# Shaping a minibinder against RidA

An isoleucine in a loop of the target, the enamine deaminase RidA from Pseudomonadota, sits where the starting minibinder's opening loop and first two helices converge.

Target sequence: MTTKTFIQPRGMAEAVGPFSRAVLIGEYLHIAGTTALSHITGDYYERYVPPGIEEQTRLTLDNIKMCVEDAGGTMDDIFKVVIMLKNPEDYRKMNAVRGEYFRNAPPISTCFRAEVMRPDILVEIEAVAWLPNAGKR

Starting binder: MNLEGLNDRELRVNARTLLYIVLGTVEEGTATEKQALAALKAFRIIRKQVEATSDKEAKATMREIERVGKKNPLFMESVDTGDFSQVGKIVQ

Computed backbone of the complex, before any changes:
């Protein structure tokens, strides 16, 4: 029987809607769409995001990193990302930052243009990690 | 949001988040009064934890936060005293 283990890193704010930050099912950690929204400011529309794509990408990936590390993995365990990018001219700068996080075996990747729920959010990333020893007893 | 008892990786991420809000408050004019107030409160909590850690990256980030904060003496006075009654003047 496969159990669901919900992941809420202590250093991340709780989700502001009816969703979870991440869930571990079997060997796979599914990480919800993640942004640079600040963990230390208030309700969703009050949460600060830095104005630049490089800073937003870095914070977004730091948040994803907290999720995978809280589940006992590392960024190298991420094998798939989906990237929603607001402005196509940001692609090269976003890639430079994500290259810092995915140096070894970079995940498979889909990146497409999308405006997400706040207009000041430049990037949103969802990820899946493979944790081969998770969920086994 | 509970910012106490962070491990080193959580502390590194939250220190970087704090740096960006402090930049938005002091230099860029992109932080609201509510965001600035949250930054003042978080600064005090995160600084104490950074003082207790040996994590090199978190300490470097806190040095940068303090350097930026010192550009607005009222901001740093508010952090140091814990009196946030003047936050509206900081974000003007």
């Amino acid at each position: 029987m496969t159990t669901k283990t919900f992941i809420q890193p202590r250093g991340m704010a709780e989700a502001v809607g009816p969703f979870s930050r991440a869930v571990l099912i079997g060997e796979y950690l599914h990480i919800a769409g993640t942004t640079a929204l600040s963990h230390i400011t208030g309700d969703y529309y009050e949460r600060y995001v830095p104005p630049g794509i490089e800073e937003q990408t870095r914070l977004t990936l730091d948040n994803i990193k907290m999720c995978v590390e809280d589940a006992g993995g590392t960024m190298d365990d991420i094998f798939k990302v989906v990237i929603m990018l607001k402005n196509p001219e940001d692609y090269r700068k976003m890639n430079a930052v994500r290259g810092e996080y995915f140096r070894n075996a970079p995940p498979i990747s889909t990146c497409f243009r999308a405006e997400v729920m706040r207009p000041d959010i430049l990037v949103e990333i969802e990820a899946v990690a493979w944790l081969p020893n998770a969920g086994k007893r | 949001m509970n910012l106490e008892g962070l491990n080193d990786r959580e502390l590194r991420v939250n220190a970087r988040t704090l740096l960006y809000i402090v930049l938005g408050t002091v230099e860029e004019g992109t932080a609201t009064e509510k965001q600035a107030l949250a930054a003042l409160k978080a600064f005090r909590i995160i600084r104490k934890q950074v003082e207790a850690t040996s994590d090199k990256e978190a300490k470097a980030t806190m040095r940068e936060i303090e350097r930026v904060g010192k550009k607005n003496p009222l901001f740093m006075e508010s952090v140091d005293t814990g009196d946030f009654s003047q936050v509206g003047k900081i974000v003007q």

That isoleucine is target I40. Every structure and binding effect here is a prediction model's plausible guess, not a measurement. Each design is made from the best design so far and compared with it.

## Helix 1 and the opening loop

Q: Binder N14, in helix 1, hydrogen-bonds to the backbone of target G11. Would N14Q bind better or worse?

A: Neither; the prediction is about the same, and the starting design stays. Glutamine keeps the bond, probably because it offers the same amide group.

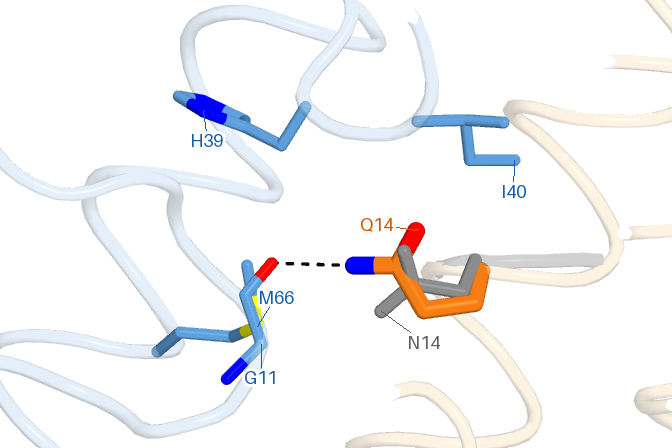
N14Q, with the old side chain in gray, the new one in orange, and target G11, H39, I40 and M66 in blue. Each close-up shows one of several predicted models, with close polar atoms joined by dashes; some don't hold up in repeat predictions, and the text doesn't count them.

Q: Binder L6, in the opening loop, grazes target R10 and G11, while L18 in helix 1 grazes target I40. Does L6I+L18R give the target a stronger partner?

A: No, a far weaker one is predicted, and both mutations are dropped. The binder cannot be placed reliably, so contacts offer no explanation.

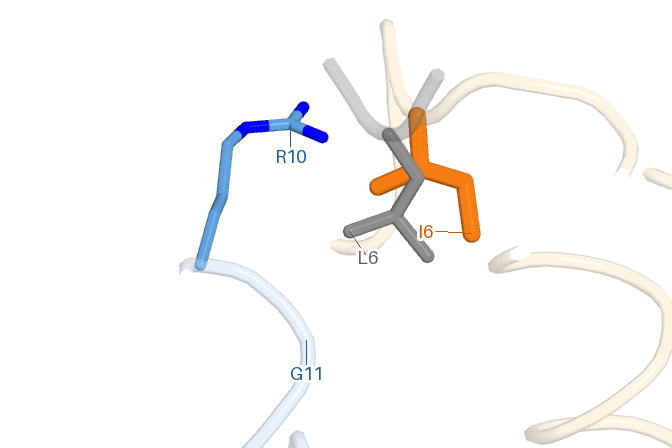
L6I beside target R10 and G11.

## Along the target loop around I40 and E46

Q: Binder E28, in helix 1, skims target Y48 and P51, and K34 in helix 2 forms a salt bridge with target E46. Does E28Q+K34R bind more tightly or more loosely?

A: More tightly, by prediction, and both mutations carry forward. R34 keeps the bridge, Q28 rests against target P51, and binder T30 settles against target Y48 and P51. Snugger packing may explain the gain, though neither mutation is tested alone.

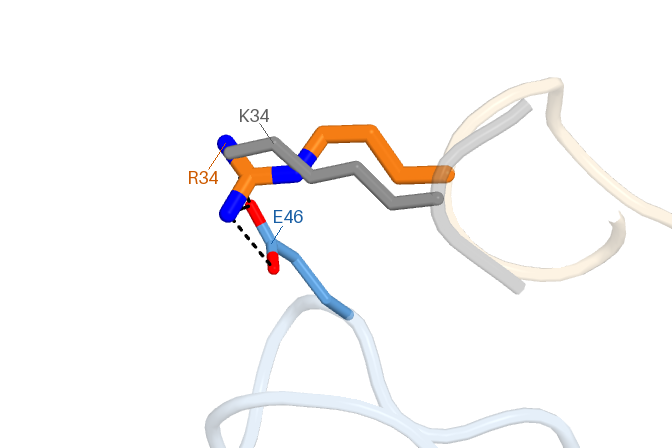
K34R beside target E46.

Q: Binder A38, in helix 2, lies against target T41. Does A38L strengthen or weaken the complex?

A: It is predicted to do neither, so alanine stays. Leucine meets the same threonine, and its extra bulk apparently adds little.

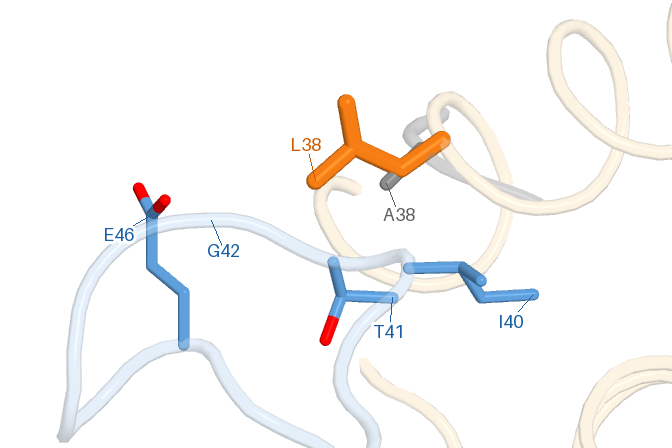
A38L with target I40, T41, G42 and E46.

Q: Binder T17, in helix 1, touches target S38 and I40, while I46 in helix 2 has no lasting contact. Can I order T17D+I46L without worrying about losing binding?

A: Yes, predicted binding improves greatly, and this becomes the best design so far. D17 keeps threonine's contacts and adds hydrogen bonds to target S38 and the H39 backbone, while L46 only brushes target I40. A carboxylate accepts hydrogen bonds well, which suggests a reason, but the two mutations are not separated.

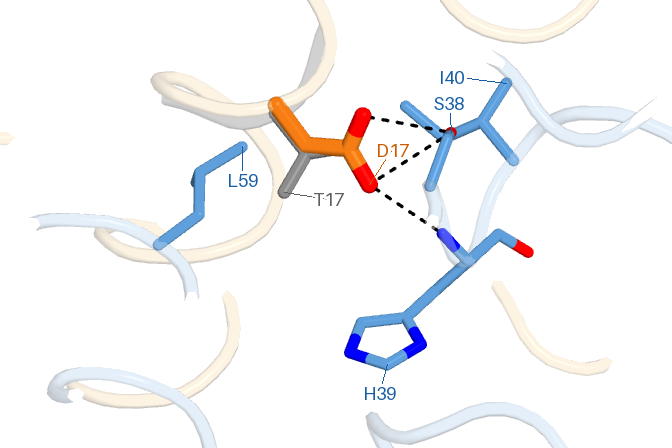
T17D with target S38, H39, I40 and L59.

## Charged contacts and the patch around I40

Q: Binder R16, in helix 1, forms a salt bridge with target D62, hydrogen-bonds to Y101, and leans on L59 and the like-charged R58. Honestly, is R16E bad news for binding?

A: Yes, predicted binding suffers, so arginine stays. Glutamate still touches target L59 but loses the bridge and hydrogen bond, and probably repels target D62.

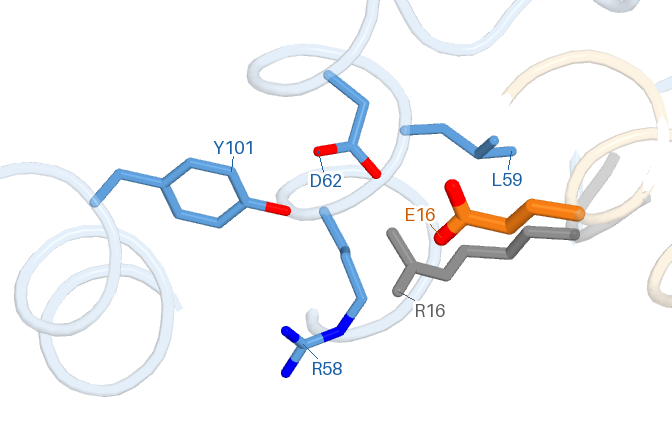
R16E with target R58, L59, D62 and Y101.

Q: Binder G5, in the opening loop, makes a backbone hydrogen bond to target R10, and I21 in helix 1 nestles against target I40 and Y48. Would G5D+I21V bind better or worse?

A: Neither; modelled binding is about the same, and the pair is not kept. D5 adds a salt bridge to target R10, and V21 touches target T41 as well as the old partners. An exposed bridge may be worth little in water.

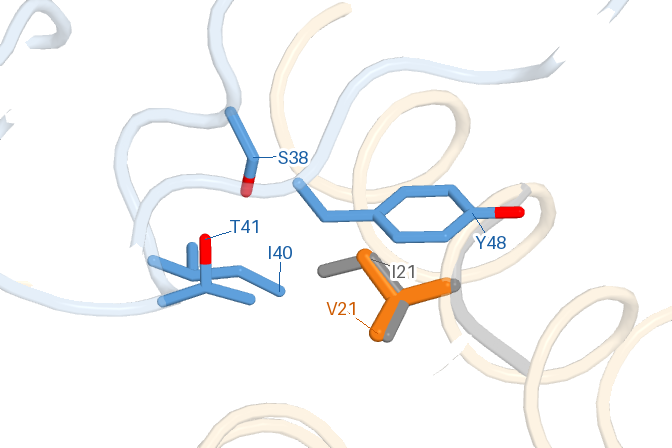
I21V with target S38, I40, T41 and Y48.

Q: Binder R9, early in helix 1, touches target M66 and pairs with the charge of target E69. Does R9P make a stronger partner?

A: No, the predicted partner is far weaker, and R9 stays. Proline makes no steady contact, and binder G5, E10 and V13 lose contacts too. Besides removing the charge, proline may distort the start of the helix.

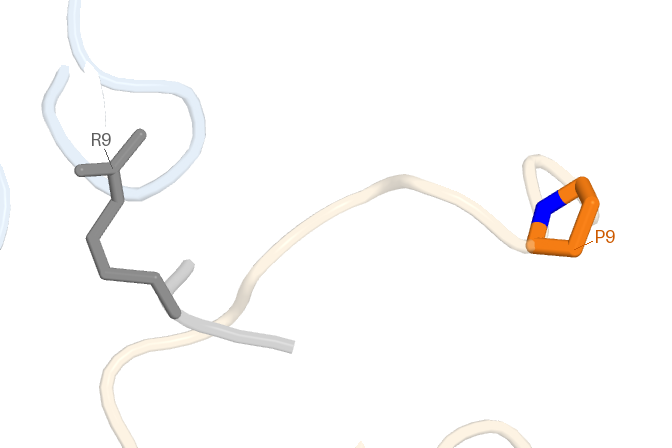
R9P, with the old binder laid onto the new pose and no target residue close enough to draw.

Q: In helix 2, binder A38 touches target T41, and A42 touches target I40. Does A38V+A42Y bind more tightly or more loosely?

A: Much more loosely, by prediction, so both alanines stay. Both new side chains press on target I40. Since leucine is tolerated at binder position 38, crowding by tyrosine is plausible, although valine's branched shape could also suit the helix poorly.

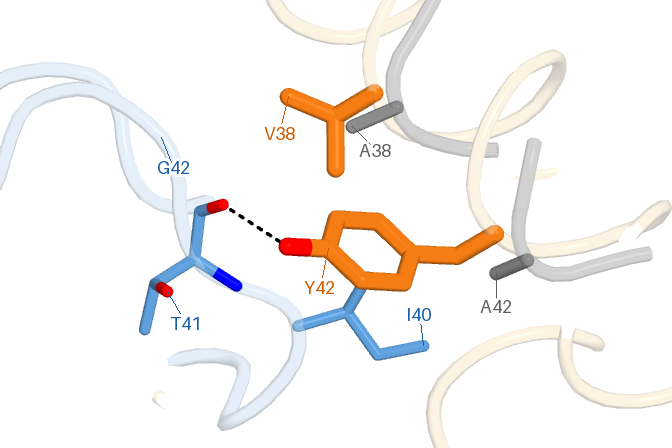
A38V+A42Y with target I40, T41 and G42.

Q: Binder E10, in helix 1, touches target G11 and forms a salt bridge with target R10. Does E10R strengthen or weaken the complex?

A: It weakens the modelled complex and is dropped. The new arginine bridges to target D70, touches target M66 and bonds to the backbone of target R10. These gains apparently fail to repay the loss of the original bridge and of binder G5's hydrogen bond.

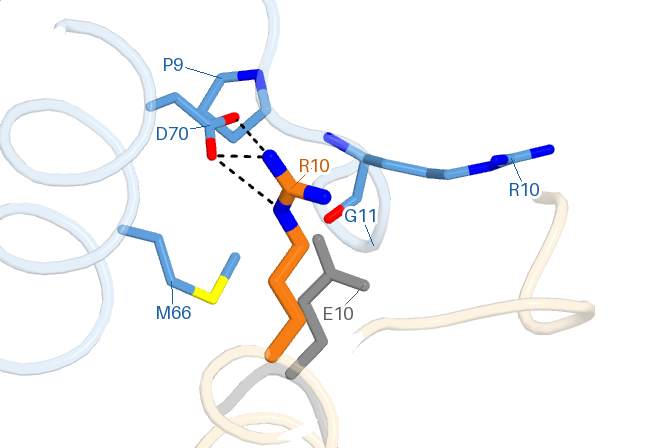
Binder E10R with target R10, G11, M66 and D70.

Q: Binder R9 meets target M66 and E69, and binder I21 lies against target I40 and Y48. Can I order R9K+I21R without risking binding?

A: No, binding is expected to drop sharply, and neither is kept. K9 preserves the bridge to target E69, while R21 keeps its neighbours and hydrogen-bonds to target S38. Burying a charge in this nonpolar patch may be costly, though R9K could contribute.

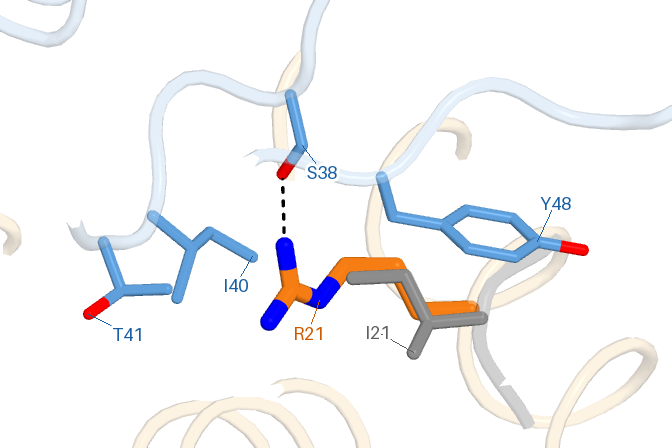
I21R with target S38, I40, T41 and Y48.

## The rim and beyond

Q: Binder A60, in helix 3, has no stable contact with the target. Frankly, is A60K bad news?

A: No, the predicted news is neutral, and A60 stays. Lysine does not engage the target either, which probably explains it.

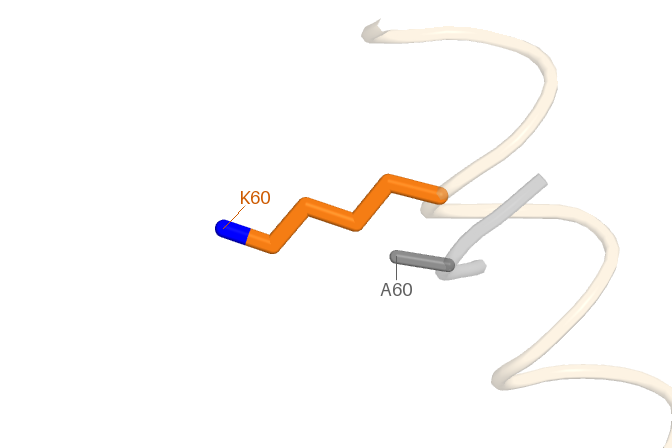
A60K, with no target residue near enough to draw.

Q: Binder R34 forms a salt bridge with target E46. Would R34A bind better or worse?

A: Neither; computed binding is about the same, and R34 stays. Alanine loses the bridge, so it seems dispensable, although new bonds from binder R9 to target E69 and D70 may compensate.

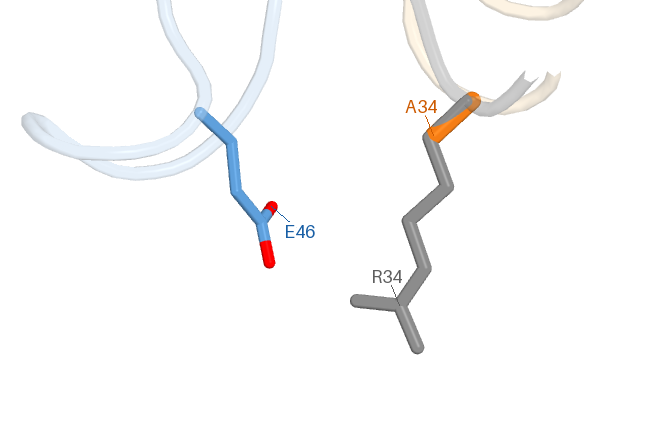
R34A beside target E46.

## Helix 1 against the target's G11 and H39 loops

Q: Binder L6 lightly touches target R10 and G11, and binder I21 rests on target I40 and Y48. Does L6R+I21M give the target a stronger partner?

A: No, an equivalent one is predicted, and it is set aside. M21 keeps isoleucine's contacts, suggesting that this patch accepts various nonpolar shapes. R6 lies against the like-charged target R10, and nearby contacts rearrange without evident net cost.

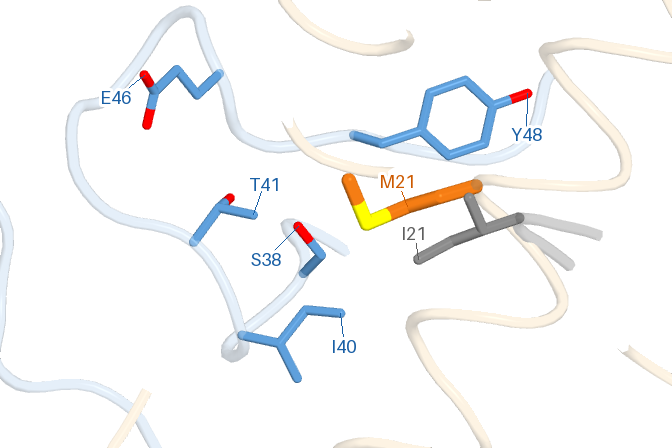
I21M with target I40, T41 and Y48.

Q: Binder N14 hydrogen-bonds to the backbone of target G11. Does N14R bind more tightly or more loosely?

A: More tightly, the prediction says, making this the best design so far. Arginine keeps that bond, lies along target H39 and hydrogen-bonds to target N63. Its length and extra donors probably let it span a gap that asparagine and glutamine cannot.

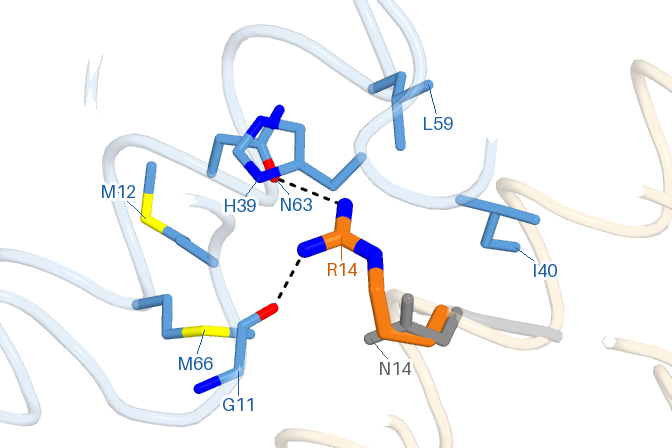
N14R with target G11, H39 and N63.

Q: Binder R14 engages target G11, H39 and N63, while binder D17 bonds to target S38 and the H39 backbone. Does R14N+D17L strengthen or weaken the complex?

A: It greatly weakens the predicted complex and is dropped. N14 bonds to target G11 and H39 but misses N63. L17 touches target S38, I40 and L59, as aspartate does, but without hydrogen bonds. Undoing N14R probably explains part of the loss, and leaving the loop's polar groups unpaired may explain the rest.

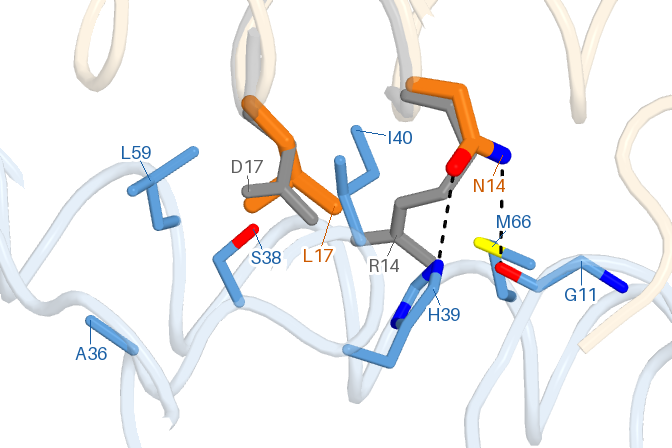
R14N+D17L with target G11, S38, H39, I40 and L59.

Q: Binder D17 holds target S38 and H39 while touching I40 and L59, and binder R34 pairs with target E46. Can I order D17N+R34K without losing binding?

A: No, predicted binding falls steeply, and neither is kept. K34 retains the bridge. N17 keeps the target H39 backbone bond and I40 contact but loses S38 and L59. Since even alanine is tolerated at binder position 34, the missing carboxylate is the likelier cause.

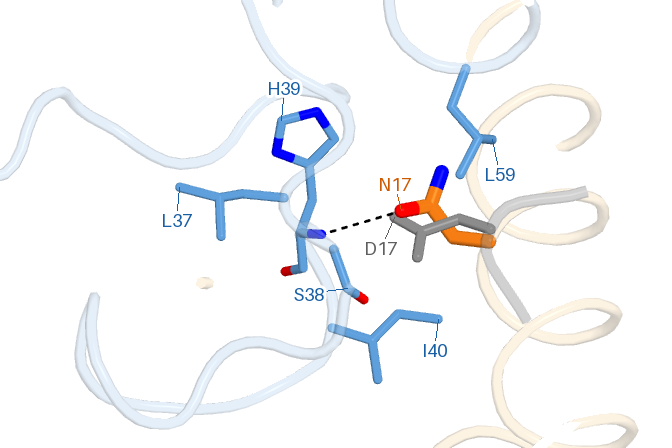
D17N with target S38, H39, I40 and L59.

## The whole interface

The best design overall carries N14R+T17D+E28Q+K34R+I46L and is predicted to bind far better than the start, with a confidently modelled interface.

Final binder: MNLEGLNDRELRVRARDLLYIVLGTVEQGTATERQALAALKAFRILRKQVEATSDKEAKATMREIERVGKKNPLFMESVDTGDFSQVGKIVQ

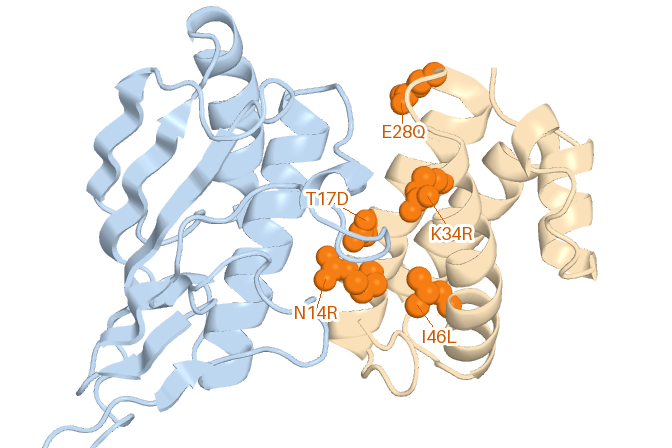
The final complex, with the target in pale blue, the binder in pale orange, and side chains that differ from the start as orange spheres.

The predictions favor a binder whose first helix matches the target's polar groups: aspartate at position 17 for target S38 and the H39 backbone, and arginine at 14 to reach target G11 and N63. They also favor arginine at 16 opposite target D62 and glutamate at 10 opposite target R10. Reversing either charge lowers predicted binding, and replacing binder R9 with proline lowers it sharply.

Around target I40, they lean toward a nonpolar side chain at binder position 21 and a small one at 42. Arginine at 18 or 21 and tyrosine at 42 look best avoided, though that evidence comes from paired mutations. There is more freedom elsewhere in the binder: alanine at 34, leucine at 38 and lysine at 60 each leave predicted binding about the same.